# Shaping an antibody against a Nocardia WXG100 protein

An arginine projects from a helical face of the target, a WXG100 family type VII secretion protein from Nocardia, and hydrogen-bonds to the backbone of both chains of an antibody Fv.

Target sequence: MGDELSISPEKVRAAATRLVSLQATLTAAARDIDTKNTSLYDGWTGSAAESMKQIWQRDFGEMKTFIDELTGLAENLTTVADQVEATDTANSNAITQIQAPGNERDA

Starting Fv: VH: EVQLVESGGGLVQPGGSLRLSCAASGFTFDLHYMSWVRQAPGKGLEWVSLINPDGGATYYADSVKGRFTISRDNSKNTLYLQMNSLRAEDTAVYYCARIRAPAFNLAMAVWGQGTLVTVSS VL: DIQMTQSPSSLSASVGDRVTITCQASQDIYKLLNWYQQKPGKAPKLLIYDASKLQTGVPSRFSGSGSGTDFTFTISSLQPEDIATYYCQQSYSYRLTFGQGTKVEIK

Backbone model:
Amino acid sequence: MGDELSISPEKVRAAATRLVSLQATLTAAARDIDTKNTSLYDGWTGSAAESMKQIWQRDFGEMKTFIDELTGLAENLTTVADQVEATDTANSNAITQIQAPGNERDA
Amino acid sequence: EVQLVESGGGLVQPGGSLRLSCAASGFTFDLHYMSWVRQAPGKGLEWVSLINPDGGATYYADSVKGRFTISRDNSKNTLYLQMNSLRAEDTAVYYCARIRAPAFNLAMAVWGQGTLVTVSS
Amino acid sequence: DIQMTQSPSSLSASVGDRVTITCQASQDIYKLLNWYQQKPGKAPKLLIYDASKLQTGVPSRFSGSGSGTDFTFTISSLQPEDIATYYCQQSYSYRLTFGQGTKVEIK
């Protein structure tokens, strides 16, 4: 009666899995670009080279910050899914151990 | 609880083979990079191998490349290390480690208790 | 591979002392450096990740700082239970490497 909204642990886990895949892809791309930029700047000097290095260092830092925030979200989604699943299991066990429904709020 | 339990260590002769297993529980195994790290008696930590979440990318220390193979079975929540052509210098405690989620940080947040591999005549 | 050099290799200090360990990378690794504690006969334990972020459940007397190639790990007030070997580890490369370790003892 009062349970009109349901959170599916399976859907929450699927969202966390997609976030982890995206983060892995972004992390690999960022590291690959950083390696190539480091190689590109090897032996290159002057004001243009220094400007490009500074721009990339800023962008790399921003990407790392973004990825750290998404990692936090993925971890939080996994925690929520675990908590929902544990609650569902506990409720199922309590109902199974009781001979007559209606002992709890609704049964 | 989050647990990693290594098994499969033991005594083996030089040139022999051994397969280590790491059973994972208490977390979503297929979301994590996994690693093997070893420690020879009285020595420091030496990274051995790393595998990505779906098993599609693997990385090895030079000391084991070509002889060891990391793999995972995500349906069984198990990490493996196949060790071939074993040498005396491979004698160590082998640890299984879970990496934090990919945030430019490959930190080993959870460790097993280790399994001893002894390579000796 | 990225070489990680720790200093000192061992140290002895009194309870309450400030302890400092340094770690130097053979190339720029940004802040992608982690610190571990290993007590005798036990598996290692993560203390610090991303150079300066404290892992959950780790006491606040532990701290880390640095970026680029030079990193510092500090125990602000050494306790008897801090007898351990400490390791730095870089994670800029997927080919991870550890420092050689620093053994910390109580006088």

All structures and binding changes here are computed, and none is confirmed by measurement. Numbering is sequential along each chain. Antibody residues are marked VH or VL, and unmarked residues are the target's.

Initially, that arginine, Arg31, bonds to VH Phe104, VL Ser91 and VL Tyr92. VH Phe104 also rests against Thr27, Phe60, Lys64 and Ile67. Each round modifies the running best and is compared with it.

## Round 1: VL Lys31Asp/Tyr92Arg/Tyr94Phe

What follows from reversing a charge and replacing two tyrosines?

Result: Predicted affinity is far higher, and this becomes the running best. VL Phe94 reaches Thr27 and Ala28 as well as Arg31. VL Arg92 trades tyrosine's hydrogen bond to Asp34 for a salt bridge and also bonds to Thr38. VL Asp31 grazes Lys64, where lysine had no stable contact. This round alone cannot apportion the credit.

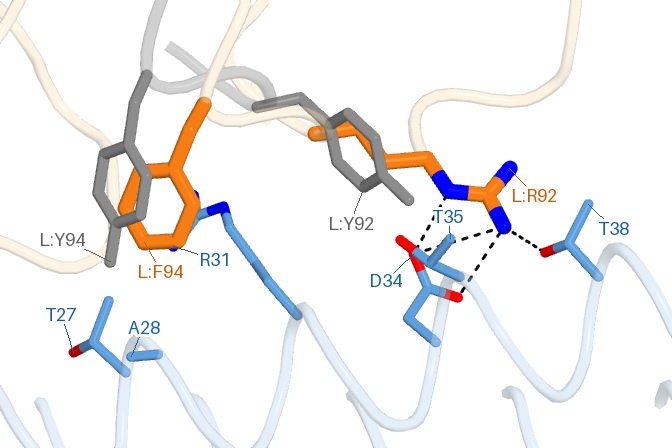
VL Tyr92Arg/Tyr94Phe, with old side chains gray, new ones orange, and target residues including Thr27, Arg31 and Asp34 blue. Each close-up shows one of several predicted models, with close polar atoms joined by dashes; some don't hold up in repeat predictions, and the text doesn't count them.

## Round 2: VL Tyr30Arg/Leu32Ser

How do polar side chains fare at these positions?

Result: The variant underperforms badly in silico. VL Arg30 forms a salt bridge with Asp34 but gives up tyrosine's packing against Asp34, Gln57 and Phe60. VL Ser32 loses leucine's contacts with Phe60 and Lys64. A charge pair apparently cannot replace that packing.

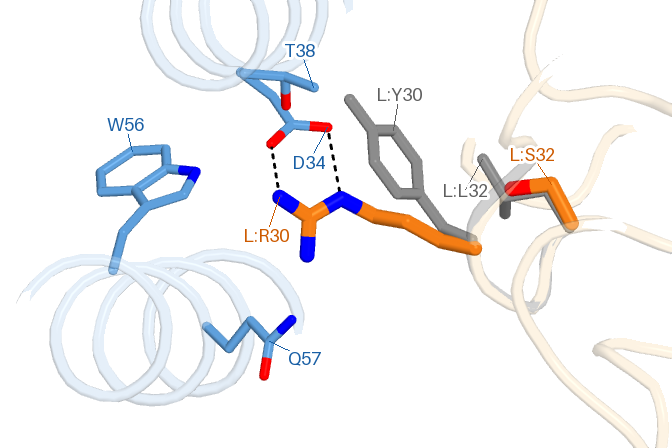
VL Tyr30Arg/Leu32Ser near Asp34 and Gln57, with the old binder overlaid on the new pose.

## Round 3: VH Tyr33Asp and VL Lys53Arg/Phe94Tyr

What do an added acid, a different base and a restored hydroxyl do?

Result: Predicted affinity is lower. VL Tyr94 keeps Arg31 but loses Thr27 and Ala28. VH Asp33 drops faint contacts with Ala24 and Thr27. VL residue 53 no longer sits near the like-charged Lys64, but any relief seems outweighed by lost packing.

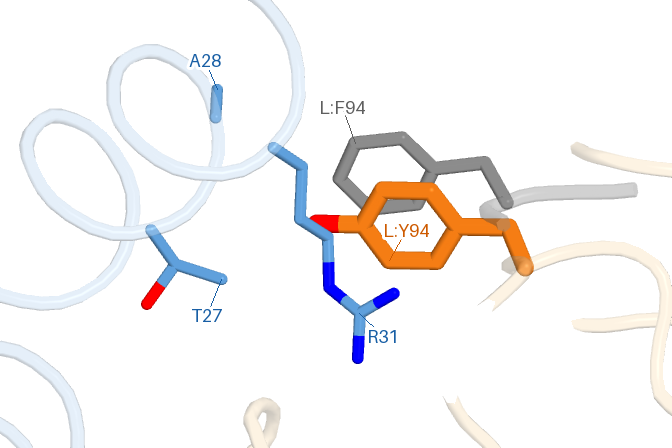
VL Phe94Tyr beside Thr27, Ala28 and Arg31.

## Round 4: VH Tyr33Lys and VL Phe94Met

What happens when two rings become flexible chains?

Result: This pair underperforms in silico. VH Lys33 brings positive charge close to Arg31, and VL Met94 touches Arg31 without reaching Thr27 or Ala28. Repulsion and reduced packing could both contribute.

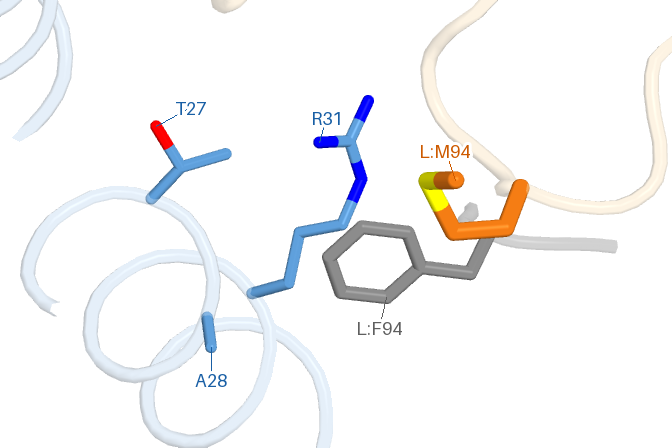
VL Phe94Met beside Thr27, Ala28 and Arg31.

## Round 5: VL Ser52Thr/Arg92Tyr/Phe94Tyr

How does restoring both tyrosines, alongside a threonine, compare?

Result: Predicted affinity is about the same, and the running best stands. VL Tyr92 hydrogen-bonds to Asp34 in place of the salt bridge. Here VL Tyr94 retains Thr27, Ala28 and Arg31 and bonds to the Ala28 backbone, which may explain why it is tolerated. VL residue 52 makes no lasting contact in either form.

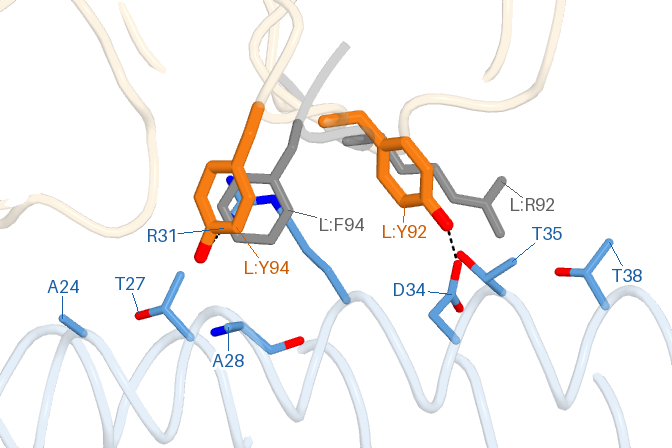
VL Arg92Tyr/Phe94Tyr with Thr27, Ala28, Arg31 and Asp34.

## Round 6: VL Asp50Glu

What does lengthening this acid by one carbon do?

Result: It outperforms the running best in silico and is carried forward. Either acid pairs with Lys64 and lies near the like-charged Asp68. Nearby, however, VL Asp31 gains a salt bridge to Lys64, and VL Lys53 is no longer close to that lysine. The benefit plausibly comes from this rearrangement of charges.

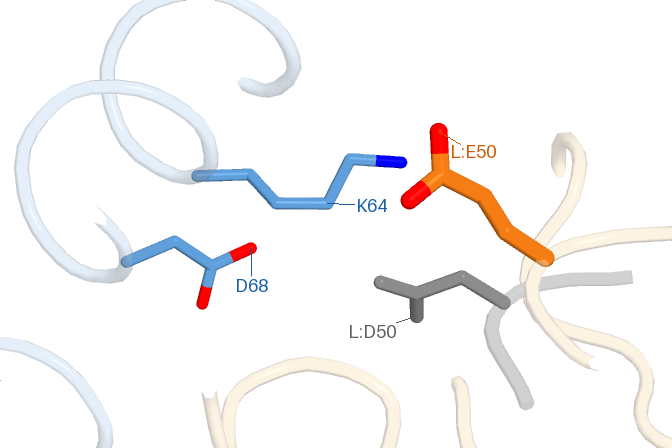
VL Asp50Glu with Lys64 and Asp68.

## Round 7: VL Arg92Tyr

How does this reversion behave alone?

Result: The two designs are about level in silico, so arginine stays. VL Tyr92 exchanges the Asp34 salt bridge and Thr38 bond for packing against Asp34 and hydrogen bonds to Asp34 and Thr35. The backbone bond to Arg31 persists, and the two arrangements appear comparable.

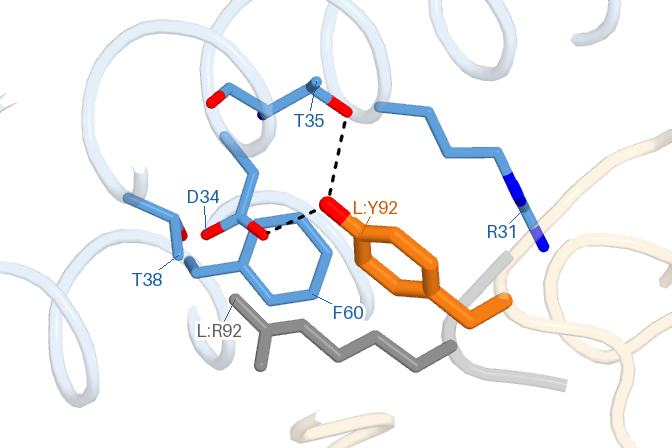
VL Arg92Tyr among Arg31, Asp34, Thr35 and Thr38.

## Round 8: VH Phe104Trp and VL Arg92Leu

What comes of a larger central ring and one less charge?

Result: Predicted affinity hardly moves, and neither substitution is kept. VH Trp104 covers much the same patch as phenylalanine. VL Leu92 loses Asp34 and Thr38 but meets Phe60. Both keep their backbone bonds to Arg31, though opposing effects could be cancelling.

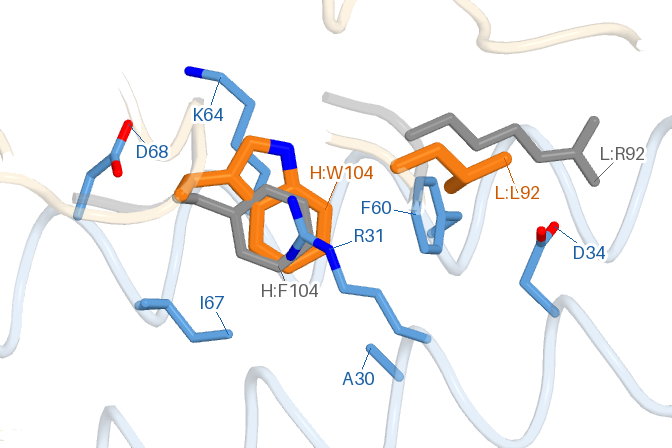
VH Phe104Trp and VL Arg92Leu with Arg31, Asp34, Phe60 and Ile67.

## Round 9: VH Pro53Val and VL Tyr30Ser/Phe94Met

How does the design respond to replacing three cyclic side chains?

Result: Predicted affinity is far lower. VH Val53 loses proline's contact with Val20, VL Ser30 loses Asp34, Gln57 and Phe60, and VL Met94 again misses Thr27 and Ala28. With packing thinned in three places, no single substitution can be blamed.

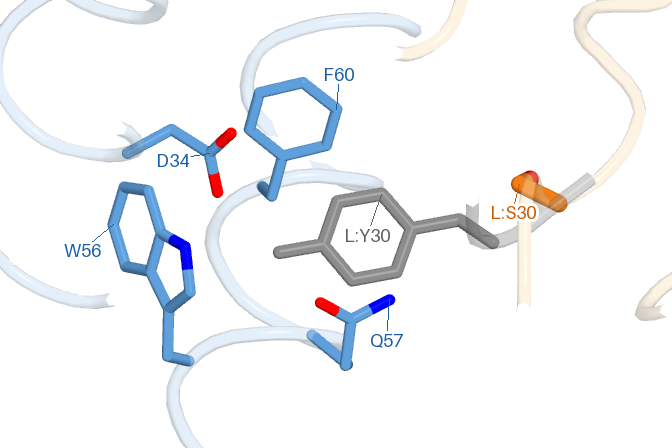
VL Tyr30Ser near Asp34, Gln57 and Phe60.

## Round 10: VL Phe94Tyr

What difference does the hydroxyl make by itself?

Result: Tyrosine underperforms phenylalanine in silico. Contact with Thr27 and Ala28 disappears, and VH Phe104 stops packing against Arg31. The polar hydroxyl probably displaces the ring unless it finds a partner, as it does in round 5.

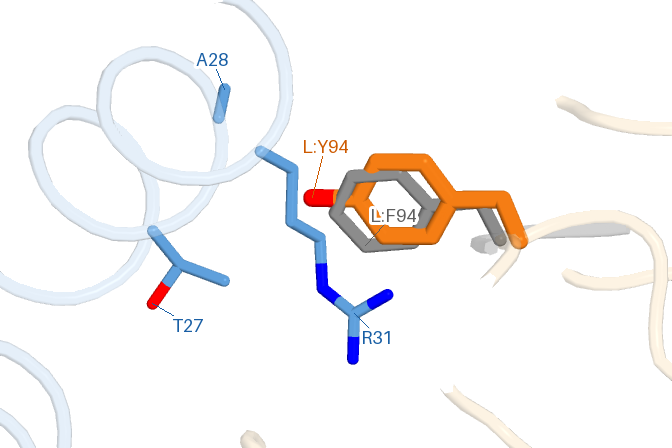
VL Phe94Tyr with Thr27, Ala28 and Arg31.

## Round 11: VL Ser93Leu

Does extra hydrophobic bulk here change anything?

Result: Predicted affinity is essentially unchanged, and serine remains. It only brushes Arg31, while leucine brushes Arg31 and Thr35, probably burying too little surface to matter.

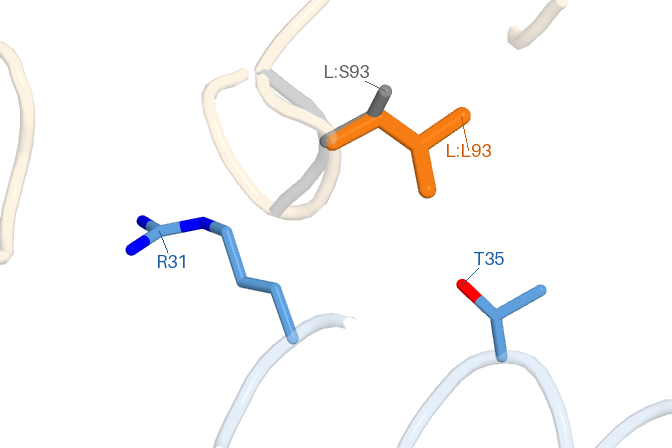
VL Ser93Leu near Arg31 and Thr35.

## Round 12: VH Pro102Gln and VL Phe94Leu

How do glutamine and leucine compare with proline and phenylalanine?

Result: They underperform by a wide margin in silico. Proline's packing against Asp68 and Thr71 fades to glancing contact, and VL Leu94 holds only Arg31. New contacts from VH Ala101 to Glu75 and from VH Ala103 to Gln23 and Ile67 suggest a loop shift that fails to compensate.

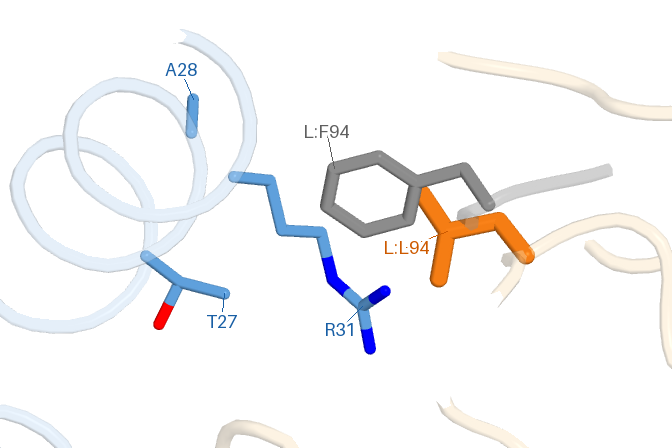
VL Phe94Leu beside Thr27, Ala28 and Arg31.

## Round 13: VH Asp30Asn/Ala103Pro

What is the effect of a neutral amide and another loop proline?

Result: Predicted affinity is higher, and both join the running best. VH Asn30 hydrogen-bonds to Thr17 and VH Pro103 settles against Gln23, where their predecessors made only faint contact. Proline may also stiffen the loop, but neither substitution is tested alone.

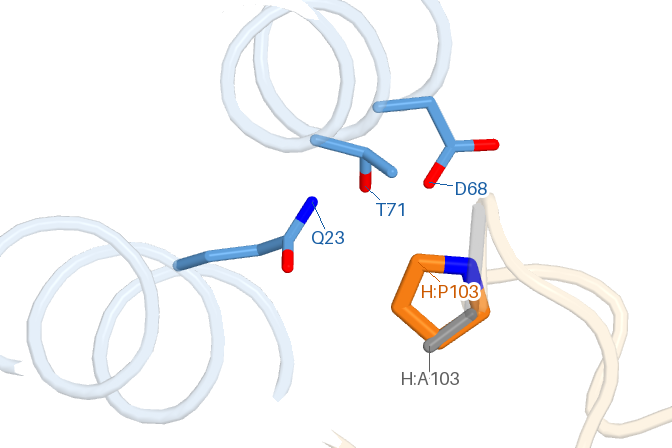
VH Ala103Pro with Gln23, Asp68 and Thr71.

## Round 14: VL Tyr30Pro

What does proline do in this VL loop?

Result: Predicted affinity drops sharply. The hydrogen bond to Asp34 and packing against Asp34, Gln57 and Phe60 all vanish. VL Leu32 also loses Phe60, and VH Phe104 loses Ile67 and its backbone bond to Asp68. The tyrosine seems to support the wider interface, although proline may also distort the loop.

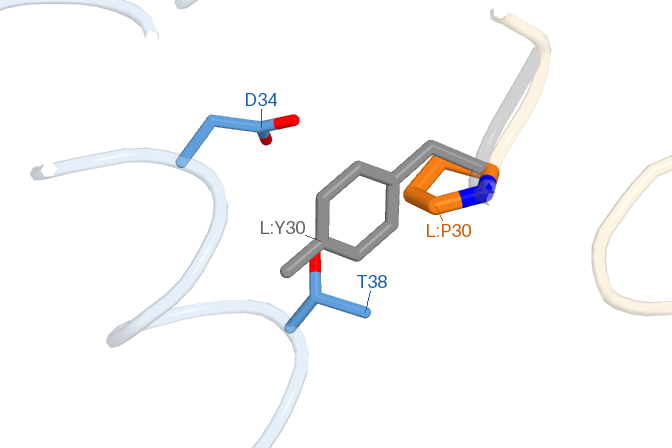
VL Tyr30Pro near Asp34 and Thr38, with the old binder overlaid on the new pose.

## Round 15: VH Leu106Tyr and VL Asp31Arg

How does an added ring fare together with a charge reversal?

Result: The combination underperforms in silico. VH Tyr106 lies against Arg31, which leucine only skimmed, but VL Arg31 loses the salt bridge to Lys64. VH Phe104 and VL Leu32 also shed contacts. A positive side chain may be unwelcome near Lys64.

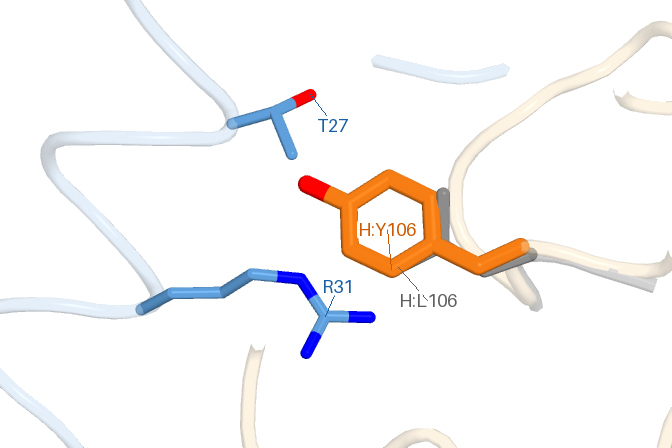
VH Leu106Tyr beside Thr27 and Arg31.

## Round 16: VH Leu31Met and VL Asp31Pro

What happens with a longer hydrophobic chain, and proline in place of an acid?

Result: The variant roughly ties in silico and is not adopted. VH Met31 keeps Val20 and adds Ala74, while VH Asn30 loses its bond to Thr17. VL Pro31 gives up the Lys64 salt bridge and grazes Gln57. That bridge is either dispensable or offset by the new packing.

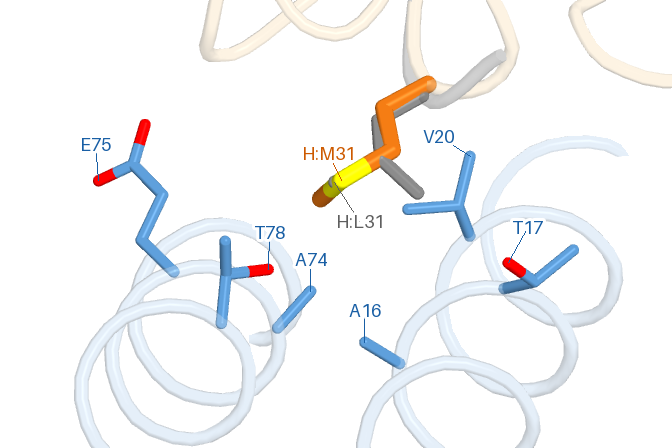
VH Leu31Met with Thr17, Val20 and Ala74.

## The resulting design

The best design overall comes from round 13, with predicted affinity far higher than at the start. It carries VH Asp30Asn/Ala103Pro and VL Lys31Asp/Asp50Glu/Tyr92Arg/Tyr94Phe.

Final Fv: VH: EVQLVESGGGLVQPGGSLRLSCAASGFTFNLHYMSWVRQAPGKGLEWVSLINPDGGATYYADSVKGRFTISRDNSKNTLYLQMNSLRAEDTAVYYCARIRAPPFNLAMAVWGQGTLVTVSS VL: DIQMTQSPSSLSASVGDRVTITCQASQDIYDLLNWYQQKPGKAPKLLIYEASKLQTGVPSRFSGSGSGTDFTFTISSLQPEDIATYYCQQSRSFRLTFGQGTKVEIK

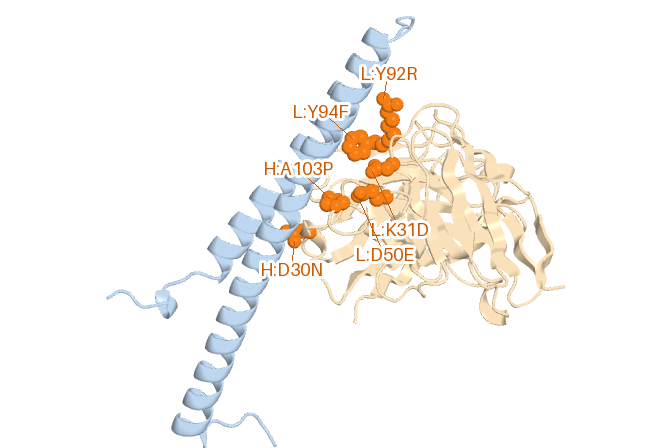
The whole final complex, with the target pale blue, the binder pale orange, and side chains that differ from the start as orange spheres.

## What this target wants from a binder

The predictions favor aromatic packing at three positions: VL Tyr30 against Asp34, Gln57 and Phe60; VL Phe94 across Thr27, Ala28 and Arg31; and VH Phe104 amid Thr27, Phe60 and Ile67, where tryptophan also appears acceptable.

Backbone hydrogen bonds hold Arg31, which may be why VL position 92 accommodates arginine, tyrosine or, in combination, leucine. Around Lys64, the predictions favor glutamate at VL position 50, with VL Leu32 supplying packing. They also favor VH Asn30 and VH Pro103 as a pair, facing Thr17 and Gln23.

The changes to avoid are removing the VL Tyr30 ring and substituting VL Phe94 in ways that abandon Thr27 and Ala28. Evidence from combined substitutions also argues, less firmly, against positive charge at VH position 33 or VL position 31, and against losing the packing of VL Leu32, VH Pro53 or VH Pro102.